Side-chain changes in a nanobody designed against an SHSP domain

The target was an SHSP domain-containing protein from Pentapetalae, with the sequence: MDVVESERNYVLTVEVPGVSSKDIRVEVSDQKLTVMGMRRAWKVSAFSNESIMSYHKREITQGPYQITWPLPTNVNKDRVSAEFVEGFLQIIVPKL

The starting nanobody, numbered sequentially along its chain, was: EVQLVESGGGLVQAGGSLRLSCVASGITIEDLSMAWYRQPPGNERDWVATISEILIAYADSVKGRFTVSRDNAKNTLYLQMNSLEPEDTATYYCWDRYNDIWGQGTLVTVSS

A model of the two together, with the target as the first chain:
């Protein structure tokens, strides 16, 4: 996850290739922002009707993930927004 | 023609629970950014909670006690309020962020 500060916003970017909106949630509370979700082996299950016999390589990270960022005190929490942009989750945290 | 109508407010003892509803008409609320605000007597409106497609956010004062949700089939936004305290006494409003439409409010009174 990257966090970039601009004049009016903090912009958080999380790499989430193959993650759908039903597999991810952003929560803001307790002076922190938390991204929670599940990375799935979607492409194997989506393109094959066959059972897996063996793994010859298994290097892609899968399973649940959680990333936490402490919120600065000068943010407008009621105007935080989040959306998917081309395999990234972009979160905009406006400053006061 | 877009209307938001809150209901479910009332008098409750401290430690009690209430569930507020906000029924939308003239707009489909699925995937929209919707919020709950509250206005304590003699004070300004304070943000309570926000829900969108992937975002849920709570004010620190209500975290762990309040839960925002929606039922897209009923076009209704909910606020489940547990462990209520006298400081939660306020008129509660739902808000459609994109159209800047507010409901008329529902009064919640929490007695000690």
């Amino acid at each position: 996850m990257d966090v970039v500060e601009s004049e009016r916003n903090y912009v958080l970017t999380v790499e989430v290739p193959g993650v759908s909106s039903k597999d991810i949630r952003v929560e803001v509370s307790d002076q922190k922002l938390t991204v929670m979700g599940m990375r799935r082996a979607w492409k194997v299950s989506a393109f094959s009707n066959e059972s897996i016999m063996s793994y010859h390589k298994r290097e892609i990270t899968q399973g649940p993930y959680q990333i936490t960022w402490p919120l600065p005190t000068n943010v407008n929490k009621d105007r935080v927004s989040a959306e998917f942009v081309e395999g990234f989750l972009q979160i905009i945290v406006p400053k006061l | 023609e877009v209307q938001l109508v809150e209901s479910g407010g009332g008098l409750v003892q401290a430690g009690g629970s209430l569930r507020l509803s906000c029924v939308a008409s003239g707009i489909t609320i699925e995937d929209l950014s919707m919020a709950w605000y509250r206005q304590p007597p003699g004070n300004e409106r304070d943000w309570v909670a926000t829900i969108s497609e992937i975002l849920i956010a709570y004010a620190d004062s209500v975290k762990g006690r309040f839960t925002v949700s929606r039922d897209n089939a009923k076009n209704t936004l909910y606020l489940q309020m547990n462990s209520l305290e006298p400081e939660d006494t306020a008129t509660y409003y739902c808000w459609d962020r994109y159209n800047d439409i507010w409901g008329q409010g529902t009064l919640v009174t929490v007695s000690s």

All structures and outcomes described here were computed, and statements about binding reflect the quality of a predicted interface, untested by experiment.

The first mutant combined Thr50Arg and Tyr58Met in the binder's CDR2. Thr50 had only grazed target Asp78, while Tyr58 had shared a backbone hydrogen bond with target Val28. The mutant was a poorer predicted binder than its parent, the starting design. It could not be placed reliably on the target, so neither change could be singled out.

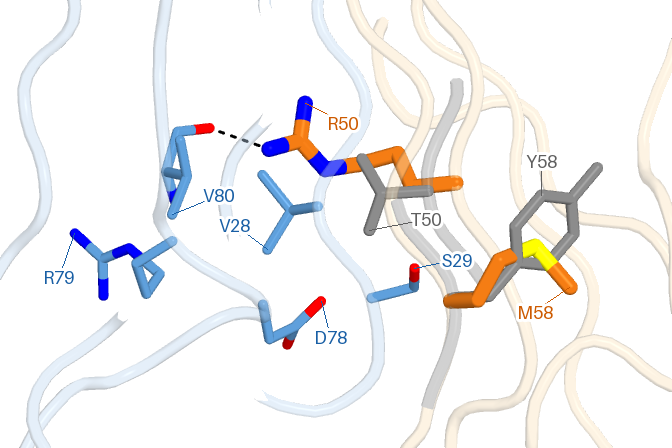
Thr50Arg and Tyr58Met near target Val28 and Asp78, with old side chains in gray, new ones in orange and target residues in blue. These views use one predicted model apiece and draw its polar contacts as dashes; a bond that most other predictions lack is treated as absent in the text.

Ala57Arg replaced a small CDR2 residue that had rested against target Val28. This change was expected to reduce affinity. No dependable model of the complex emerged, but a long, charged side chain was probably hard to accommodate where a methyl group had met a nonpolar neighbor.

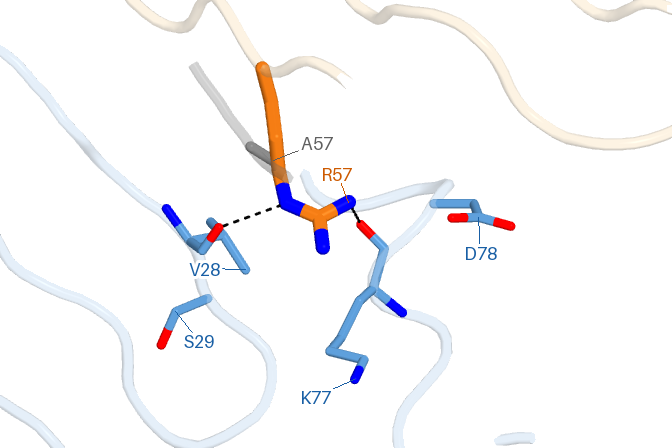
Ala57Arg beside target Val28, Ser29, Lys77 and Asp78.

Ile54Asn and Tyr58Ser were made together in CDR2. Ile54 had lain against target Ser21, Ala82 and Phe84 and paired its backbone with Val26, as Tyr58 had with Val28. The result was a poorer predicted binder, with no trustworthy binding geometry. Losing hydrophobic contact near Phe84 was a plausible cause, although Ser58 may also have contributed.

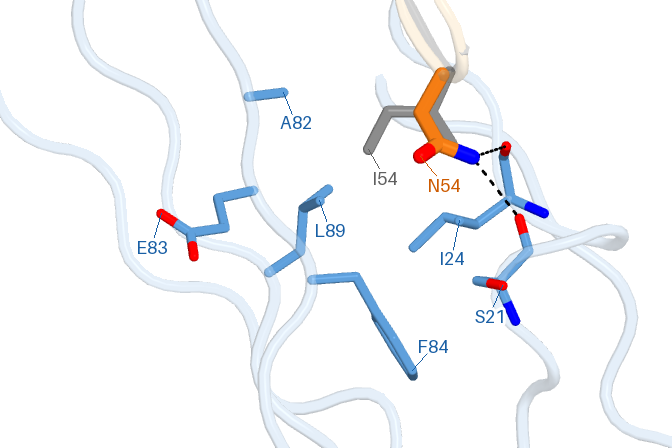
Ile54Asn among target Ser21, Ala82 and Phe84.

The next mutant paired Ile54Leu, at the same site, with Ile56Asn. Ile56, also in CDR2, had leaned on target Arg25 and formed backbone hydrogen bonds with Val26 and Val28. The pair was expected to enhance affinity, and this mutant became the parent. Leu54 kept the old contacts and added target Glu83, while Asn56 hydrogen-bonded to Arg25. The backbones of binder Ser52 and Glu53 also engaged Arg25, and binder Leu55 reached target Ser81, although Glu53 lost its bond to target Ser21. Altered packing and more polar partners for the arginine could both have helped.

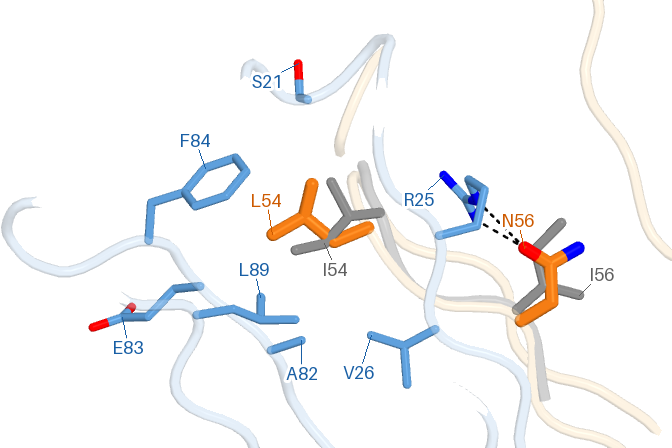
Ile54Leu and Ile56Asn with target Arg25, Val26, Glu83 and Phe84.

Leu54Tyr and Asn56Tyr put aromatic rings in place of the leucine beside target Phe84 and the asparagine bonded to target Arg25. Predicted affinity fell. Tyr54 touched the same residues as leucine, but Tyr56 merely lay against Arg25, and the bonds from binder Ser52 and Glu53 to that arginine disappeared. Either the thinner polar network or the bulk at position 54 might have been responsible.

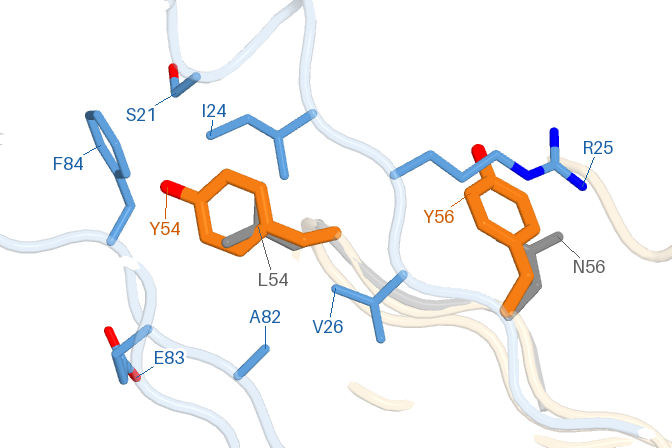
Leu54Tyr and Asn56Tyr with target Ser21, Arg25 and Phe84.

Tyr58Glu was combined with Arg97Trp in CDR3. In the parent, Tyr58 had touched target Glu27, and Arg97 had formed a salt bridge with target Asp78 and a hydrogen bond to its backbone, despite lying near target Arg79. This was a far poorer predicted binder, and its position on the target remained uncertain. Removing the salt bridge and placing a carboxylate near Glu27 were both plausible penalties.

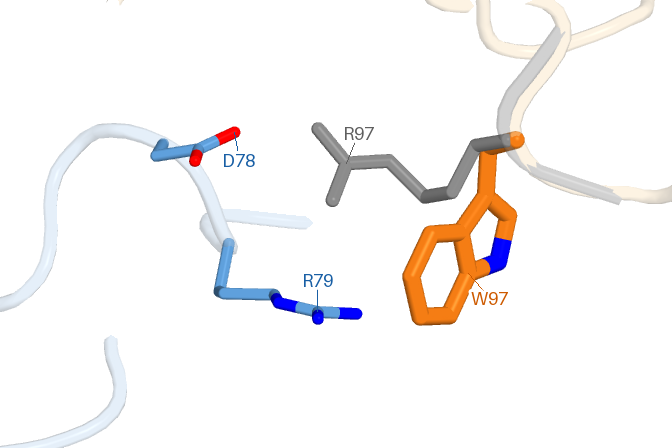
Arg97Trp near target Asp78 and Arg79, with the mutant laid onto the parent's pose.

Tyr58Asp alone removed the ring that had lain on target Glu27. The change was expected to reduce affinity. Asp58 retained the backbone pairing with target Val28, touched and hydrogen-bonded to Ser29, and bonded through its backbone to Lys77. However, binder framework residue Lys63 lost its salt bridge with target Asp30, which may have offset those gains in this parent.

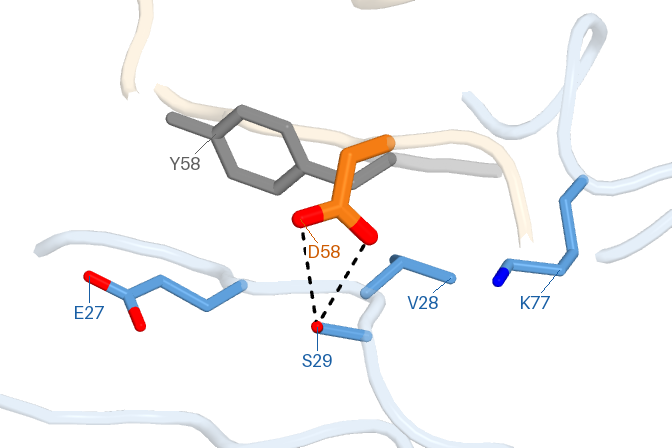
Tyr58Asp beside target Glu27, Val28, Ser29 and Lys77.

Leu55Val shortened a CDR2 side chain that had nestled against target Val26, Val80 and Ser81, its backbone bonded to Arg25. The mutant was a better predicted binder and was carried forward. Valine made the same contacts, so these did not explain the gain. Its β-branched shape favors an extended backbone and may have suited a segment running alongside a target strand.

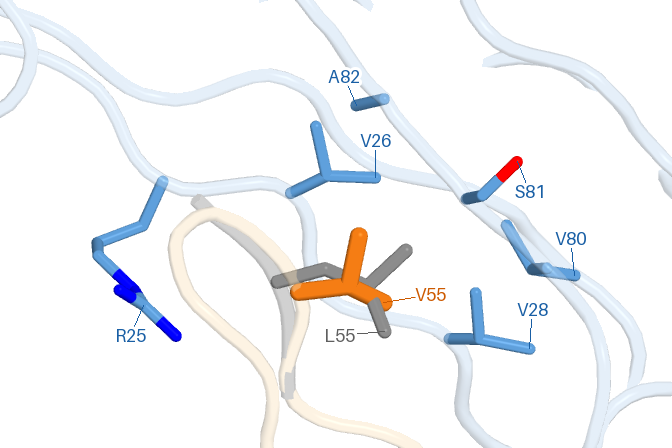
Leu55Val among target Val26, Val80 and Ser81.

On the Val55 parent, Tyr58Asp was paired with Tyr98Thr. Tyr58 had made its backbone bond to target Val28, whereas Tyr98 in CDR3 had no lasting contact with the target. Expected affinity was essentially unchanged, and the parent was retained. Asp58 engaged target Ser29 and Lys77, this time including a salt bridge to the lysine. Binder Lys63 let go of target Asp30, while binder Gly64 gained a backbone bond to it, so gains and losses may have balanced.

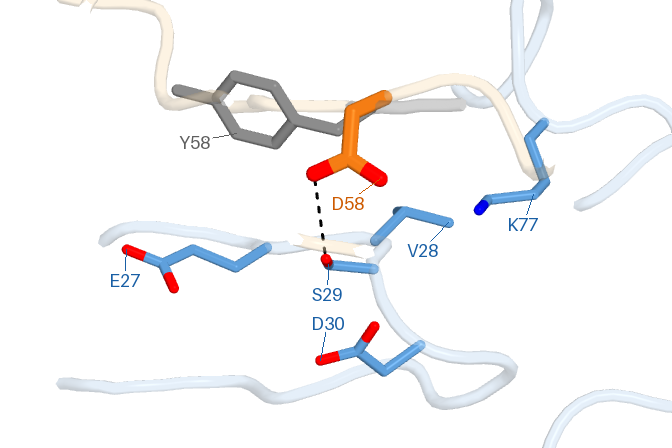
Tyr58Asp with target Ser29, Asp30 and Lys77.

Thr50Asn and Arg97Asp altered two partners of target Asp78, which had shared a hydrogen bond with Thr50 and a salt bridge with Arg97. Together they gave a poorer predicted binder. Asn50 bonded to the backbone of Asp78, Asp97 only brushed target Arg79, and binder framework residues Tyr37 and Trp47 lost their hydrogen bonds to Asp78. An acid near that aspartate probably disturbed the network, although its effect was not separated from that of Asn50.

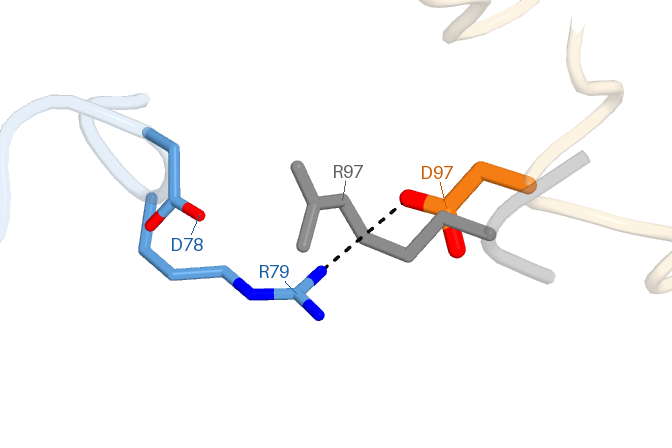
Arg97Asp beside target Asp78 and Arg79.

Ser52Tyr was introduced with Arg97Lys. The backbone of Ser52 in CDR2 had bonded to target Arg25, and Arg97 had held target Asp78 while resting on Arg79. A reduction in affinity was predicted. Lys97 preserved the salt bridge but not the bond to the Asp78 backbone, and binder Tyr37 and Trp47 also lost their bonds to that residue. Tyr52 exchanged its Arg25 bond for contact with target Ser81. Charge alone may not have replaced arginine's hydrogen bonding, though the new ring could equally have been at fault.

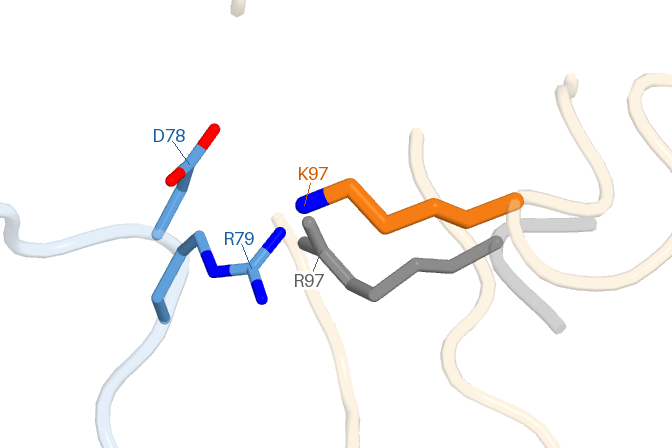
Arg97Lys beside target Asp78 and Arg79.

Asn56Tyr, now on its own, replaced the amide that had hydrogen-bonded to target Arg25. The mutant was a comparable predicted binder and was not adopted. Tyr56 lay against Arg25 and kept the backbone pairing, while binder residues 52, 53 and 55 lost their bonds to the arginine. Contact between ring and guanidinium may have compensated. This pointed toward Tyr54 as the liability in the earlier double tyrosine mutant, although the parents differed.

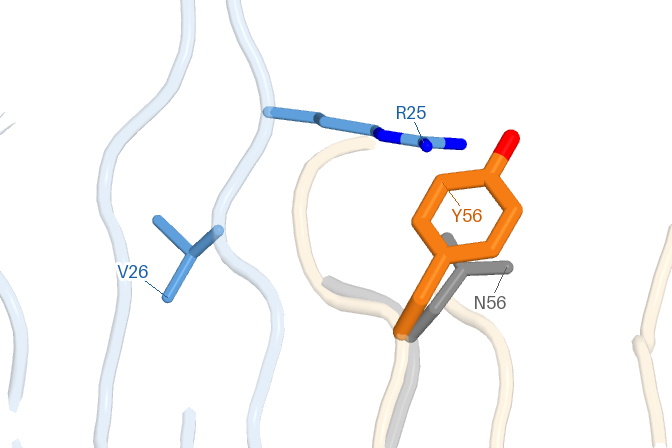
Asn56Tyr with target Arg25 and Val26.

Ser52Gln and Glu53Tyr changed adjacent CDR2 residues whose backbones had both bonded to target Arg25. Predicted affinity stayed about level, leaving the parent in place. Gln52 kept its bond and added one to the backbone of target Val80, while Tyr53 gave up Arg25 to lie against target Ser21 and Glu83. The new contacts appeared to be worth roughly what was lost.

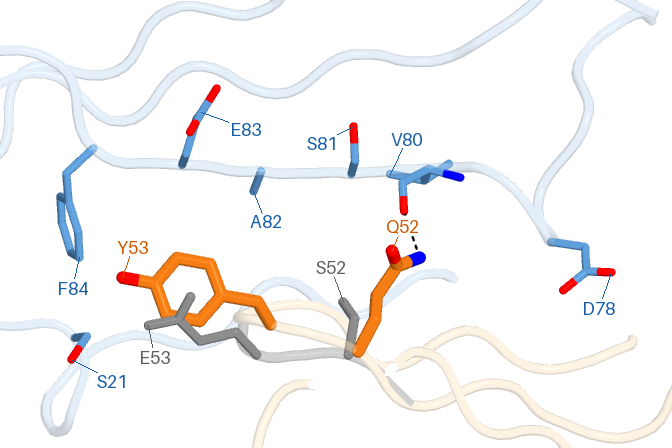
Ser52Gln and Glu53Tyr near target Ser21, Val80 and Glu83.

Ser52His was a single change at the serine whose backbone had engaged target Arg25. It made the nanobody a poorer predicted binder. Like Tyr52, His52 touched target Ser81 and lost the Arg25 bond, and the bonds from binder Val55 to Arg25 and from binder Tyr37 to target Asp78 also vanished. A rigid ring here may have shifted the segment in a way that flexible glutamine did not.

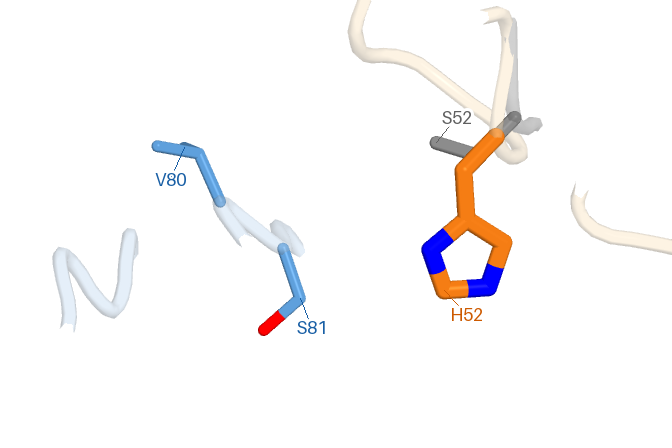
Ser52His beside target Val80 and Ser81.

Thr50Pro and Arg97Gly removed the hydroxyl and guanidinium groups that had both bonded to target Asp78. They were expected to reduce affinity sharply, and no credible bound arrangement was obtained. Besides depriving the aspartate of two partners, the pair may have unsettled the binder itself, since proline disrupts strands and glycine adds flexibility.

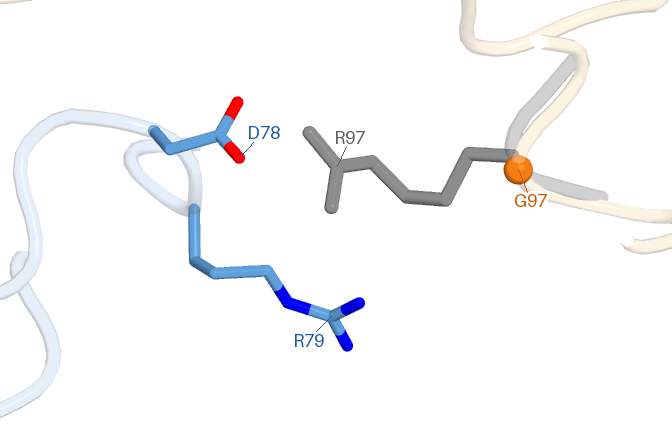
Arg97Gly near target Asp78 and Arg79, with the mutant superimposed on the parent's pose.

Leu54Met was combined with Asn56Tyr. Leu54 had contacted target Ser21, Ala82, Glu83 and Phe84, and Asn56 had bonded to target Arg25. Little difference in affinity was expected, and the parent was kept. Met54 retained those contacts and reached target Leu89, while Tyr56 again traded hydrogen bonding for packing against Arg25. Because Asn56Tyr alone had been neutral, flexible, nonpolar methionine seemed an adequate substitute for leucine.

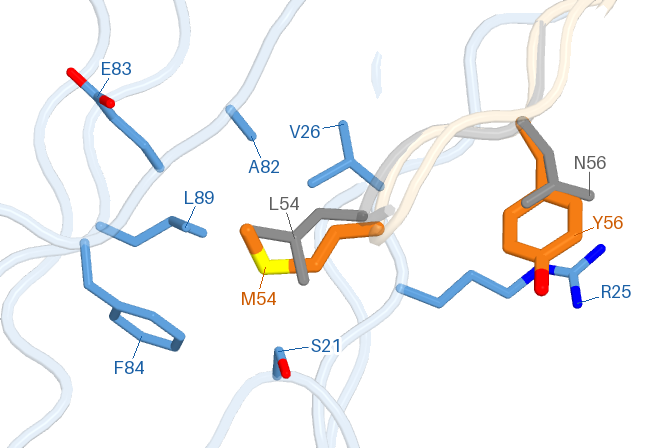
Leu54Met and Asn56Tyr with target Arg25, Phe84 and Leu89.

Leu54Ile restored the starting residue where leucine had lain against target Ser21 and residues 82 to 84. The reversion yielded a poorer predicted binder. Ile54 lost target Glu83 but added contacts with Ile24, Arg25 and Val26, so wider contact did not mean a better prediction. Branching close to the backbone may have fitted this site less well than the shapes of leucine and methionine.

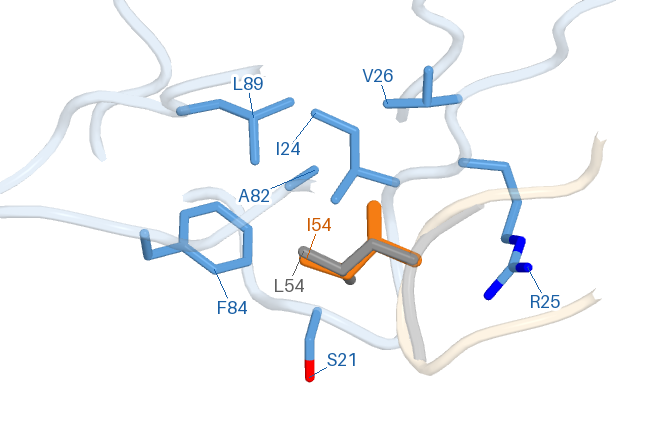
Leu54Ile among target Ile24, Arg25, Val26 and Phe84.

Ser33Thr was made together with Tyr58Asp. Ser33 in CDR1 had no persistent target contact, and Tyr58 had paired its backbone with target Val28. The combination was expected to enhance affinity, and both changes were kept. Asp58 preserved that pairing and again bonded to target Ser29 and Lys77, while Thr33 made no stable contact. Binder Lys63 lost target Asp30, and binder Tyr37 lost its bond to target Asp78. Similar Asp58 contacts had accompanied poorer and unchanged predictions, so they did not explain the gain; an indirect effect of Thr33 was possible but was not isolated.

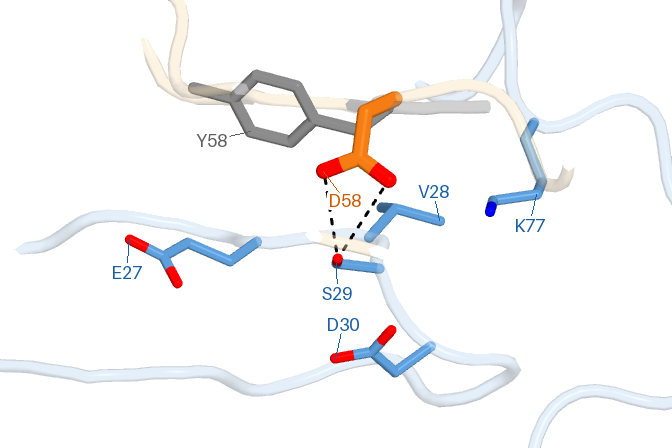
Tyr58Asp with target Val28, Ser29, Asp30 and Lys77.

This mutant, carrying Ser33Thr, Ile54Leu, Leu55Val, Ile56Asn and Tyr58Asp, was the best design overall. It was a far better predicted binder than the starting nanobody, although its interface was modelled with only moderate confidence. Its sequence was: EVQLVESGGGLVQAGGSLRLSCVASGITIEDLTMAWYRQPPGNERDWVATISELVNADADSVKGRFTVSRDNAKNTLYLQMNSLEPEDTATYYCWDRYNDIWGQGTLVTVSS

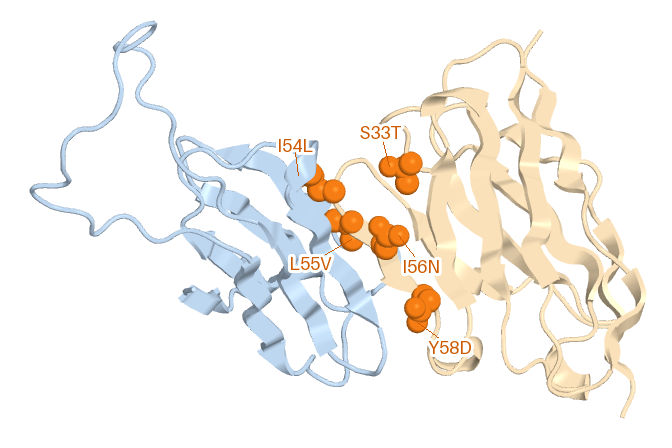
The whole final complex, with the target in pale blue, the binder in pale orange and side chains that differ from the start as orange spheres.

Taken together, the predictions favored a binder whose CDR2 residues 54 to 58 paired, backbone to backbone, with the target strand at Val26 and Val28. Along this segment they preferred leucine or methionine at 54, facing target Ala82 and Phe84, a compact valine at 55 against target Val26 and Val80, and a small alanine at 57. Position 56 could meet target Arg25 with either an amide or an aromatic ring. Aspartate at 58 reached target Ser29 and Lys77, but was favored only in the design that also carried Thr33 and Val55.

A second anchor lay at target Asp78, held by binder Trp47, Thr50 and Arg97. Every mutant that altered position 50 or 97 was a poorer predicted binder, although neither was changed alone. The predictions therefore favored keeping that hydroxyl and guanidinium, and avoiding rings at 52, arginine at 57, and isoleucine or, less certainly, tyrosine and asparagine at 54.